Target, subunit F of a bacterial V-type ATP synthase: MKLAIIGERDFIWGFKGVGFSIFPVSDSSQVARALDAIGKGDYSLVYITETFAKAFLEKIDEVSKMAKVDITIIPGIQEKKLGLEKLRKIAIRAVGADIFSESQGVG

Starting antibody Fv: VH: QVQLVQSGAEVKKPGASVKVSCKVSGYLSTNSIIHWVRQAPGKGLEWMGGFVRIYGNAIYAQKFQGRVTMTEDTSTDTAYMELSSLRSEDTAVYYCATDDYKGPKTIPFDPWGQGTLVTVSS VL: QSVVTQPPSVSAAPGQKVTISCSGSSSNIDYSGVSWYQQLPGTAPKLLIYDNNKRPSGIPDRFSGSKSGTSATLGITGLQTGDEADYYCGTDDYELQAYVFGGGTKLTVL

Predicted starting complex, target first:
């Protein structure tokens, strides 16, 4: 199972520590290029932060259908310190039973 | 106005560890990353990794994975980079640098610390 | 060896224009915003340009940046002897999952 996240650089880099490929973006041209890279990859699930998702809903739908990848919008960055526990909860929600099954079964 | 002040020069023997500090003065957003970059004498800049303040974890360049630890003590606003199993090729100036968080338009690597020379010699 | 390359040196006379190139790939320069850093002798690097062409506060407009495809360029006009320094480009690389610097370019002002 291959995971990616698209969003604000400082918000998303921590997700690498829990197995995500990181696609940092700061403007619309980067979002479009990140979605194109997702479309050419073999990702199973992709998060995109809501900051960047709203302007790209049609592109997200197109890429999701074409590449057969689940692209899920998540909340953007906040000023609060979130901690590793929150990062794990977000990652667990992304991977659902598949990572839990893999962690418990494969070891 | 954010400023980064690093600990003083260190001389180490091969096999030892070094821990460089980077004191943050001024307000630095919890959404910022504190990066560590090194530069061997006469060579270019090499990104080592970054501490992700919002989550309290670090991301390391593959070359340093297993030898480096990056942390922050929020009670003193001080970031640390510890490099273990030192070799002579680890002789370098070590810099901390931060992103200036501005949401989607974050300004990267601004400001930088003054650098810390670490010399590894037998 | 950096996946992003720069010429090792460039030179020009005071008052002239110089350009410094930074060549990469679809996973770095073509994808991500490019930054440029100036390192004066014996000092820490200093951000000159970010997000391809933006100047942070305090950087004069004789420094400029541009990007086309997998190539980025730093331009310096009205060259001064104080511009003699090493210059680095930098950007994210989504294949390496890391930040990468170019190899650096030494600017000599003659």
């Amino acid at each position: 199972m291959k995971l990616a996240i698209i969003g604000e650089r400082d918000f998303i880099w921590g997700f690498k520590g829990v197995g995500f490929s990181i696609f940092p973006v700061s403007d619309s041209s980067q979002v479009a290029r990140a979605l194109d890279a997702i479309g050419k990859g073999d990702y199973s699930l992709v998060y995109i932060t809501e900051t960047f998702a709203k302007a790209f809903l049609e592109k997200i739908d197109e890429v999701s259908k074409m590449a057969k990848v689940d692209i899920t919008i998540i909340p953007g960055i906040q000023e609060k310190k979130l901690g590793l526990e929150k990062l794990r909860k977000i990652a667990i929600r992304a991977v659902g039973a598949d990572i839990f099954s893999e962690s418990q079964g494969v070891g | 106005q954010v400023q980064l002040v690093q600990s003083g020069a260190e001389v180490k023997k091969p096999g030892a560890s070094v821990k460089v500090s980077c004191k943050v003065s001024g307000y630095l957003s919890t959404n910022s990353i504190i990066h560590w970059v090194r530069q061997a004498p006469g060579k270019g800049l090499e990104w080592m990794g970054g501490f992700v303040r919002i989550y309290g974890n670090a991301i390391y360049a593959q070359k340093f994975q297993g030898r480096v630890t990056m942390t922050e003590d929020t009670s003193t606003d001080t970031a640390y980079m510890e490099l273990s199993s030192l070799r002579s090729e680890d002789t370098a100036v070590y810099y901390c640098a931060t992103d200036d968080y501005k949401g989607p338009k974050t300004i990267p690597f601004d400001p930088w610390g003054q650098g810390t020379l670490v010399t590894v010699s037998s | 060896q950096s996946v992003v390359t720069q010429p090792p040196s460039v030179s020009a006379a005071p008052g002239q224009k110089v350009t410094i190139s930074c060549s990469g790939s679809s996973s770095n320069i073509d994808y991500s915003g490019v930054s440029w850093y100036q390192q004066l002798p014996g000092t820490a690097p200093k951000l000159l340009i970010y997000d391809n062409n933006k100047r942070p506060s305090g950087i004069p407009d004789r420094f400029s940046g541009s990007k086309s495809g997998t190539s980025a360029t730093l331009g310096i006009t009205g060259l001064q002897t104080g511009d003699e320094a090493d210059y680095y480009c930098g950007t994210d690389d989504y294949e390496l999952q890391a930040y990468v610097f170019g190899g650096g370019t030494k600017l000599t002002v003659l």

Binder residues are marked HC or LC for the heavy or light chain, unmarked residues belong to the target, and numbering is sequential along each chain. The site includes a helix bearing Arg9, Asp10, Trp13 and Lys16, a strand from Ser21 to Pro24, and a second helix bearing Arg33 and Ala37. At the start, the HC surrounds Trp13 and reaches the segment from Ile77 to Leu87, while the LC lies along the strand and second helix. All structures and effects on binding are computed rather than measured, and may be mistaken.

Serine in place of LC Asp92 is predicted to weaken binding greatly. The aspartate, in CDR-L3, packs against Arg9 and forms a salt bridge with it, whereas the variant cannot be placed reliably on the target. Serine gives up both charge and reach, and probably offers nothing in return.

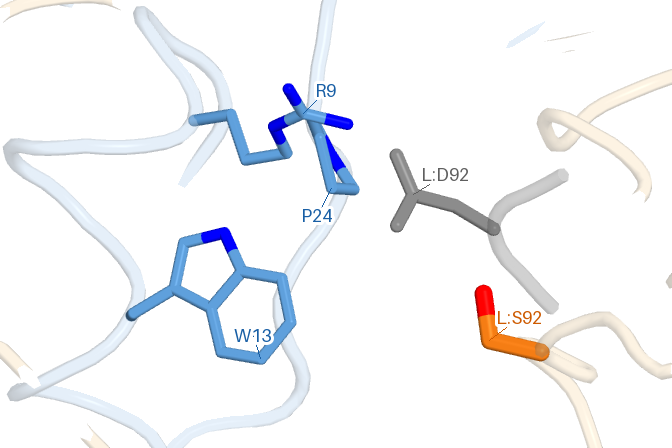
Serine in place of LC Asp92 near Arg9, Trp13 and Pro24, with the old side chain gray, the new one orange and target residues blue. The close-ups each come from a single predicted structure, whose polar contacts are dashed; the text goes by what most predictions agree on, which may be fewer bonds.

Phenylalanine in place of HC Tyr27, tryptophan in place of HC Tyr55 and arginine in place of HC Phe109 together give much weaker predicted binding. HC Tyr27 hydrogen-bonds to Glu79, and HC Tyr55 bonds to the Phe11 backbone while nestling among Gly14, Phe15, Leu82 and Leu87. HC Phe109 only grazes Arg9. No dependable complex emerges, so the cause is open: two hydroxyls are lost, a larger ring must fit, and a positive charge arrives near Arg9.

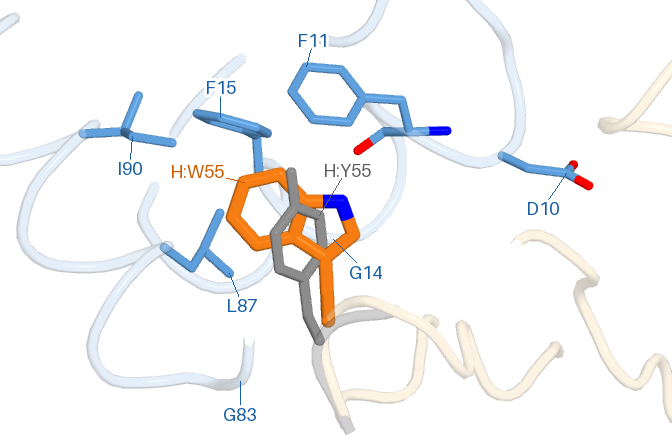
Tryptophan in place of HC Tyr55, overlaid on the earlier pose near Phe11, Gly14, Phe15 and Leu87.

A variant with glutamine in place of HC Asn57, phenylalanine in place of LC Tyr31 and phenylalanine in place of LC Asp92 is predicted to strengthen binding. HC Gln57 loses the asparagine's bond to the Gly14 backbone. LC Phe31 gives up a bond to the Pro24 backbone but lies against Phe23, Pro24, Val25 and Ala34. LC Phe92 trades the Arg9 salt bridge for contact with Trp13, Ile22 and Pro24. That bridge is thus dispensable here, perhaps because a ring covers nonpolar surface that serine cannot, though no mutation can be credited alone. This becomes the working design.

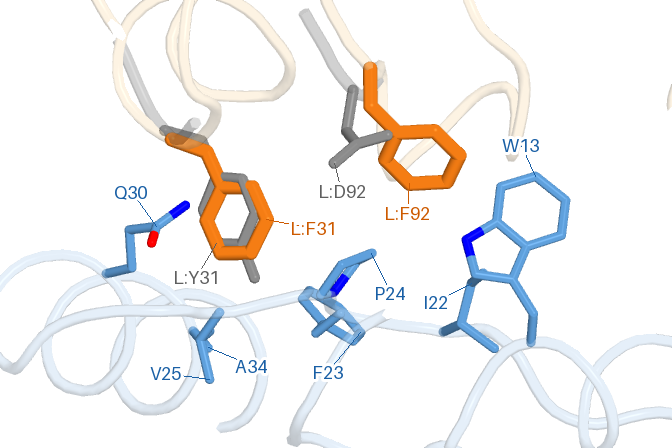
Phenylalanines in place of LC Tyr31 and LC Asp92, with Trp13, Ile22, Phe23, Pro24 and Ala34.

With proline in place of HC Asn31, arginine in place of HC Tyr55 and isoleucine in place of HC Thr106, the prediction is for much stronger binding. HC position 31 goes from brushing Asp10 to having no lasting contact. HC Arg55 rests on Gly83, leaving behind the tyrosine's contacts with Phe11 and Gly14, and HC Ile106 lies against Arg9 as the threonine did. Elsewhere, HC Ile33 meets Arg9 and HC Lys105 gains a salt bridge to Asp27. The benefit may come from these added contacts or from proline stiffening CDR-H1. All three mutations are carried forward.

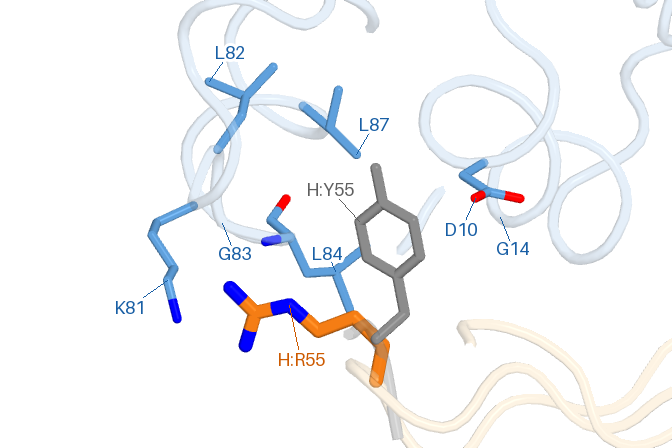
Arginine in place of HC Tyr55, with Gly14, Lys81, Leu82 and Gly83.

Methionine in place of LC Tyr94 sharply weakens predicted binding. Both side chains touch Phe23 and Ala37, so the contacts alone do not explain the drop. A flexible chain may simply cover this patch less well than a flat, rigid ring.

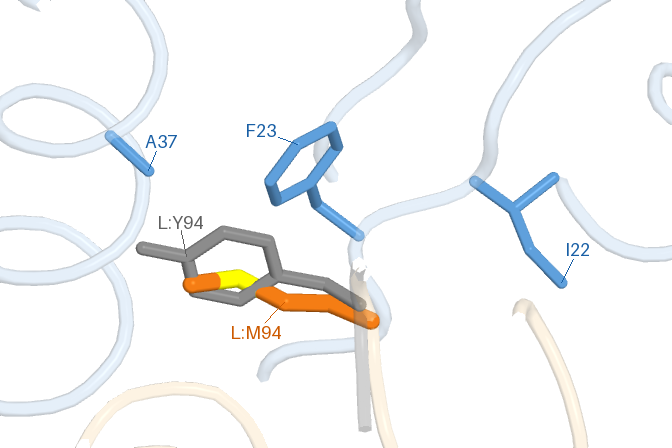
Methionine in place of LC Tyr94, beside Phe23 and Ala37.

Valine in place of LC Tyr94 is also expected to weaken binding greatly. It still meets Phe23 but no longer reaches Ala37, and nearby LC Phe31 loses Pro24 while gaining Arg33. Taken with methionine, this suggests that the patch needs the tyrosine's shape or hydroxyl as well as hydrophobicity.

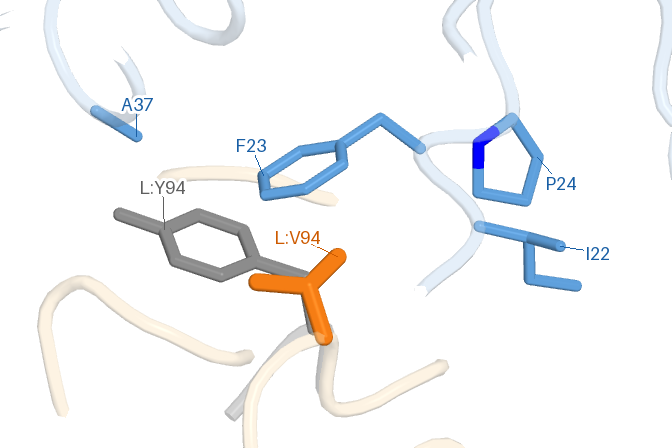
Valine in place of LC Tyr94, with Phe23, Pro24 and Ala37.

Putting tryptophan in place of HC Tyr101 makes predicted binding far weaker. This CDR-H3 tyrosine lies against Asp10 and hydrogen-bonds to it, while tryptophan makes only glancing contact. The hydroxyl suits a carboxylate, and the bulkier indole apparently cannot bring its own donor into position.

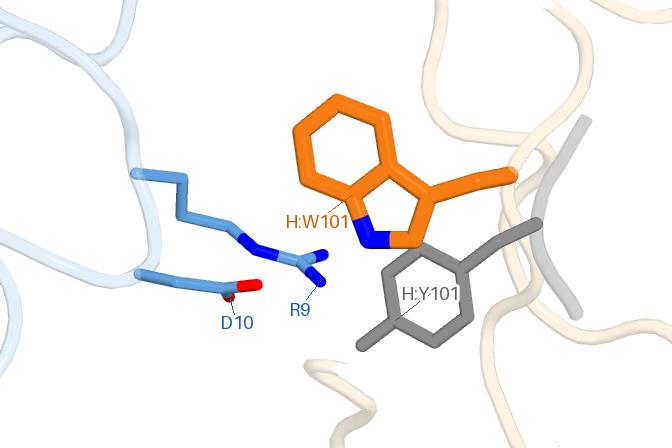
Tryptophan in place of HC Tyr101, beside Arg9 and Asp10.

Valine in place of HC Ile59, proline in place of HC Ile106 and histidine in place of LC Tyr94 are jointly predicted to weaken binding markedly. HC Val59 keeps Trp13 and Lys16, but HC Pro106 largely withdraws from Arg9, and neighboring HC Lys105 loses its bond to Ser26. LC His94 keeps Phe23 without reaching Ala37. Thinner coverage by both CDR3 loops is a plausible cause.

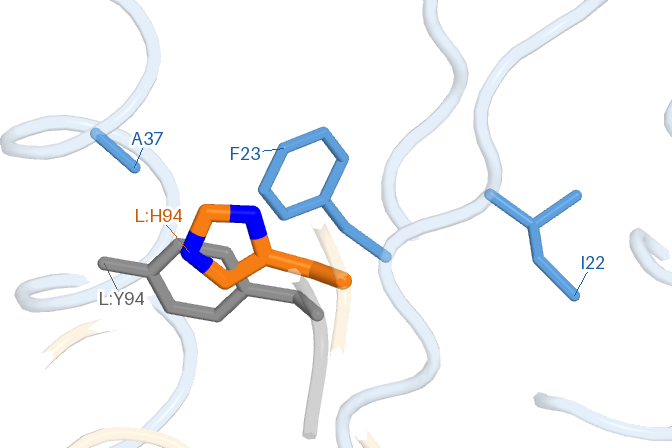
Histidine in place of LC Tyr94, with Ile22, Phe23 and Ala37.

Combining phenylalanine in place of HC Ile33, serine in place of HC Asp99 and aspartate in place of LC Gln97 greatly weakens computed binding. In the working design, HC Ile33 touches Arg9 and Trp13, HC Asp99 forms a salt bridge with Arg9, and LC Gln97 runs along Lys16, Ser21 and Ile22, bonding to the Ile22 backbone. The variant has no trustworthy placement. Crowding near Trp13 or the loss of Arg9's charge partner could each contribute.

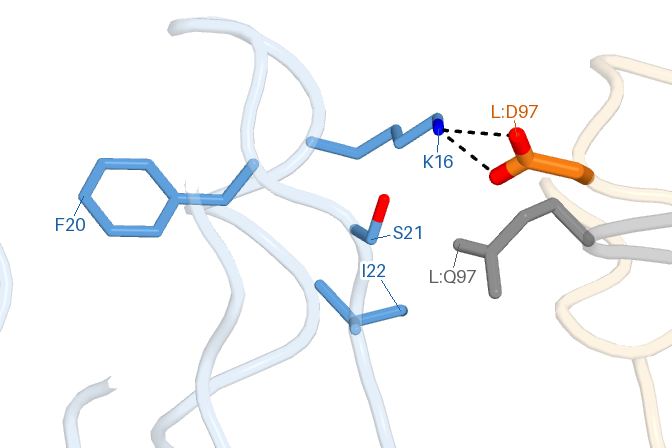
Aspartate in place of LC Gln97, with Lys16, Ser21 and Ile22.

Glycine in place of LC Ser32 is predicted to strengthen binding. Either residue only skims Gln30. LC Phe31 loses a backbone bond to Gln30, and LC Asp51 comes near the like-charged Asp27, so the contacts offer no explanation. Glycine may let CDR-L1 settle into a more comfortable shape. The mutation joins the working design.

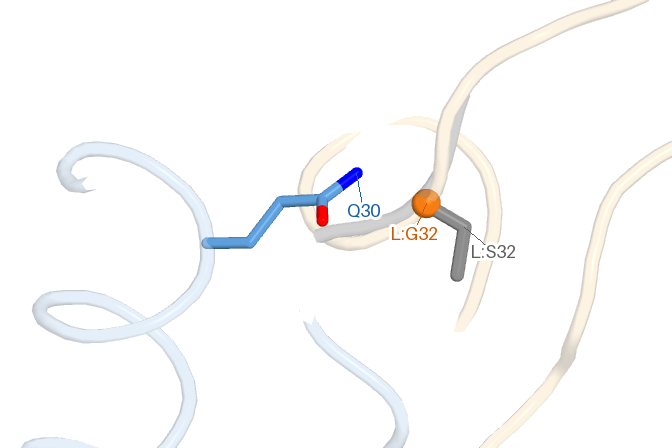
Glycine in place of LC Ser32, near Gln30.

Phenylalanine in place of HC Val52, lysine in place of HC Gln57 and tryptophan in place of LC Tyr99 bring a steep fall in predicted binding. The antibody shifts on the target. HC Phe52 adds Arg9 to the valine's Trp13 contact, but HC Ile33 loses both. HC Lys57 drops the glutamine's faint contacts, and LC Trp99 keeps neither the tyrosine's hydrogen bond to Arg9 nor its contact with Trp13. The larger rings may disrupt an already close fit.

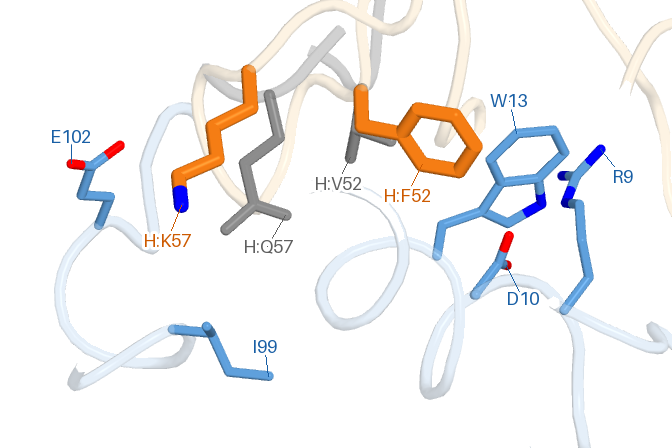
Lysine in place of HC Gln57 and phenylalanine in place of HC Val52, with the old binder overlaid on the new pose near Arg9, Asp10 and Trp13.

Glutamine in place of HC Arg55 leaves predicted binding essentially unchanged. The arginine, by now resting on Lys81 and Leu82, gives way to an amide that bonds to the backbone of Asp10 and Phe11. One set of contacts seems to offset the other, and a positive charge appears unnecessary. The working design keeps arginine.

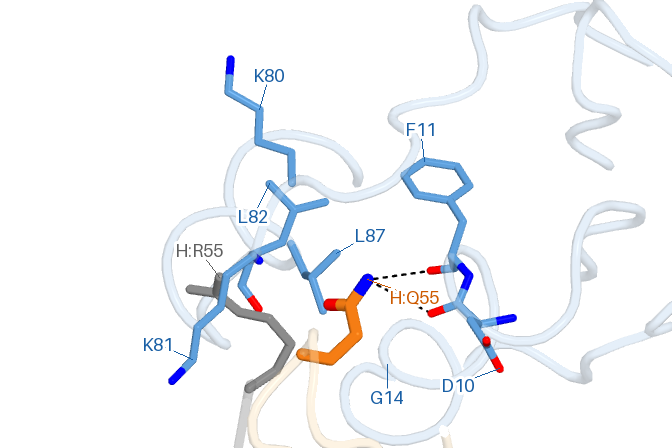
Glutamine in place of HC Arg55, with Asp10, Phe11, Lys81 and Leu82.

Tyrosine in place of HC Gly50, tyrosine in place of HC Ile59 and serine in place of HC Asp99 are predicted to weaken binding severely. HC Gly50 just reaches Trp13 and HC Ile59 lies against Trp13 and Lys16, so two new rings could overfill this space. Arg9 also loses its salt-bridge partner. With no reliable complex to inspect, these remain inferences.

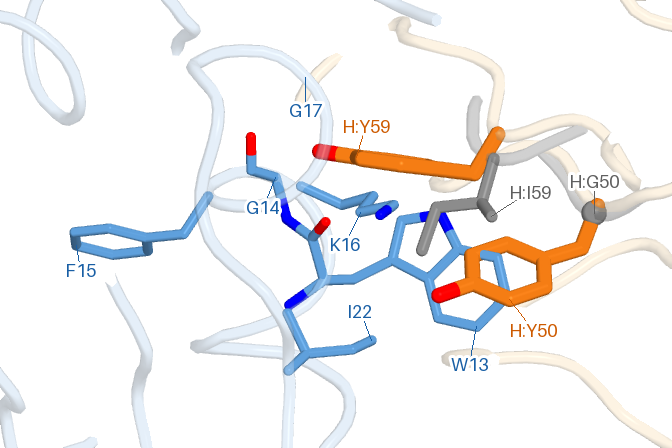
Tyrosines in place of HC Ile59 and HC Gly50, overlaid on the earlier pose near Trp13, Gly14 and Lys16.

For valine in place of HC Gly50, proline in place of HC Asp99 and asparagine in place of LC Tyr94, predicted binding is again much weaker. No convincing arrangement on the target is found. The mutations add bulk beside Trp13, remove the acid facing Arg9 and take the ring away from Phe23 and Ala37, and any of these might be responsible.

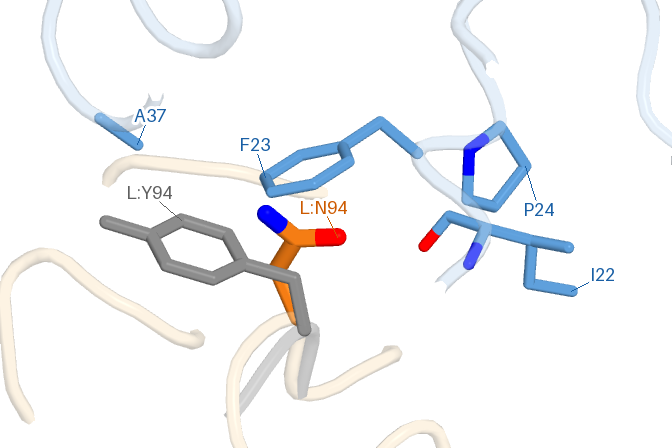
Asparagine in place of LC Tyr94, overlaid on the earlier pose near Phe23 and Ala37.

Threonine in place of HC Gly56, glutamate in place of LC Asp51 and valine in place of LC Tyr99 are expected to weaken binding considerably. HC position 56 makes no regular contact either way. LC Glu51 bonds to Ser26, where the aspartate merely sat near Asp27, but HC Lys105 loses its own Ser26 bond. LC Val99 lacks the tyrosine's contacts with Arg9 and Trp13, and HC Tyr101 lets go of Asp10. These losses around the first helix probably outweigh the new bond.

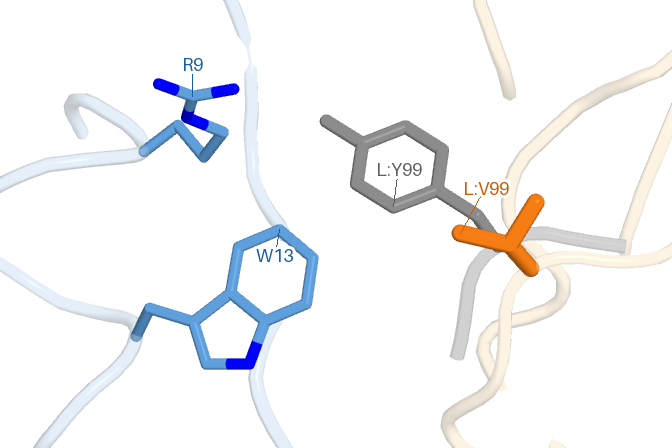
Valine in place of LC Tyr99, with Arg9 and Trp13.

Leucine in place of HC Arg55, phenylalanine in place of LC Tyr94 and aspartate in place of LC Gln97 weaken predicted binding by a wide margin. HC Leu55 leaves Lys81 and Leu82 and only brushes Asp10 and Gly14. LC Phe94 retains Phe23 and Ala37, while LC Asp97 keeps the Ile22 backbone bond, loses Ser21 and gains a salt bridge to Lys16. The antibody shifts, however, and HC Tyr101 no longer packs against Asp10. An attractive charge pair does not, it seems, ensure a better overall fit.

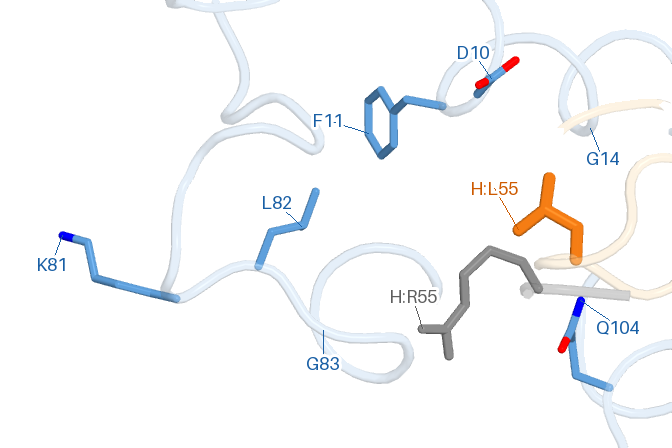
Leucine in place of HC Arg55, with Asp10, Gly14, Lys81 and Leu82.

The best design overall carries HC Pro31, HC Arg55, HC Gln57 and HC Ile106, together with LC Phe31, LC Gly32 and LC Phe92. Its interface is modelled with confidence, and it is predicted to bind far more strongly than the starting antibody.

Final design: VH: QVQLVQSGAEVKKPGASVKVSCKVSGYLSTPSIIHWVRQAPGKGLEWMGGFVRIRGQAIYAQKFQGRVTMTEDTSTDTAYMELSSLRSEDTAVYYCATDDYKGPKIIPFDPWGQGTLVTVSS VL: QSVVTQPPSVSAAPGQKVTISCSGSSSNIDFGGVSWYQQLPGTAPKLLIYDNNKRPSGIPDRFSGSKSGTSATLGITGLQTGDEADYYCGTFDYELQAYVFGGGTKLTVL

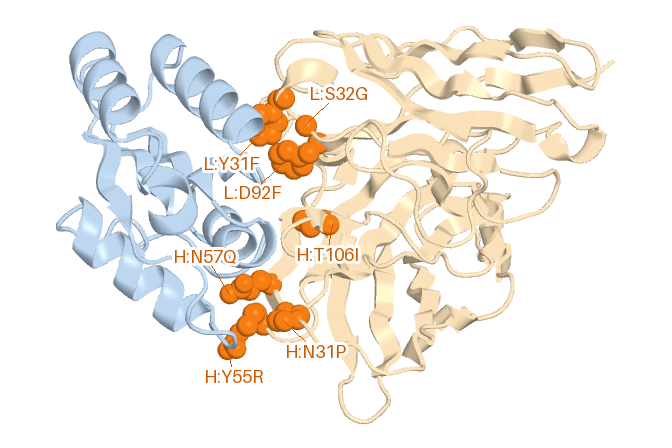
The whole final complex, with the target pale blue, the binder pale orange and side chains that differ from the start as orange spheres.

The predictions favor a binder that encloses Arg9 and Trp13 closely. Arg9 takes an acid at HC 99, hydrogen bonds from tyrosines at HC 101 and LC 99, and nonpolar cover from isoleucines at HC 33 and HC 106. The HC 101 tyrosine also engages Asp10. Trp13 sits against HC Trp47, LC Tyr99 and compact aliphatic side chains at HC 33, 52 and 59, with glycine leaving room at HC 50.

From Ile22 to Ala37, the favored partners are aromatic: phenylalanines at LC 31 and LC 92 and tyrosine at LC 94, with glycine at LC 32 beside the first. LC Gln97 bonds to the strand's backbone, while LC Asp30 and HC Lys105 pair with Arg33 and Asp27. HC 55 accepts a long polar side chain, either arginine or glutamine.

The clearest things to avoid are methionine or valine at LC 94, tryptophan at HC 101 and serine at LC 92, each predicted to weaken binding greatly on its own. Adding bulk around Trp13, removing the acid at HC 99 and replacing LC Tyr99 or LC Gln97 also look unfavorable, although that evidence comes only from combined mutations.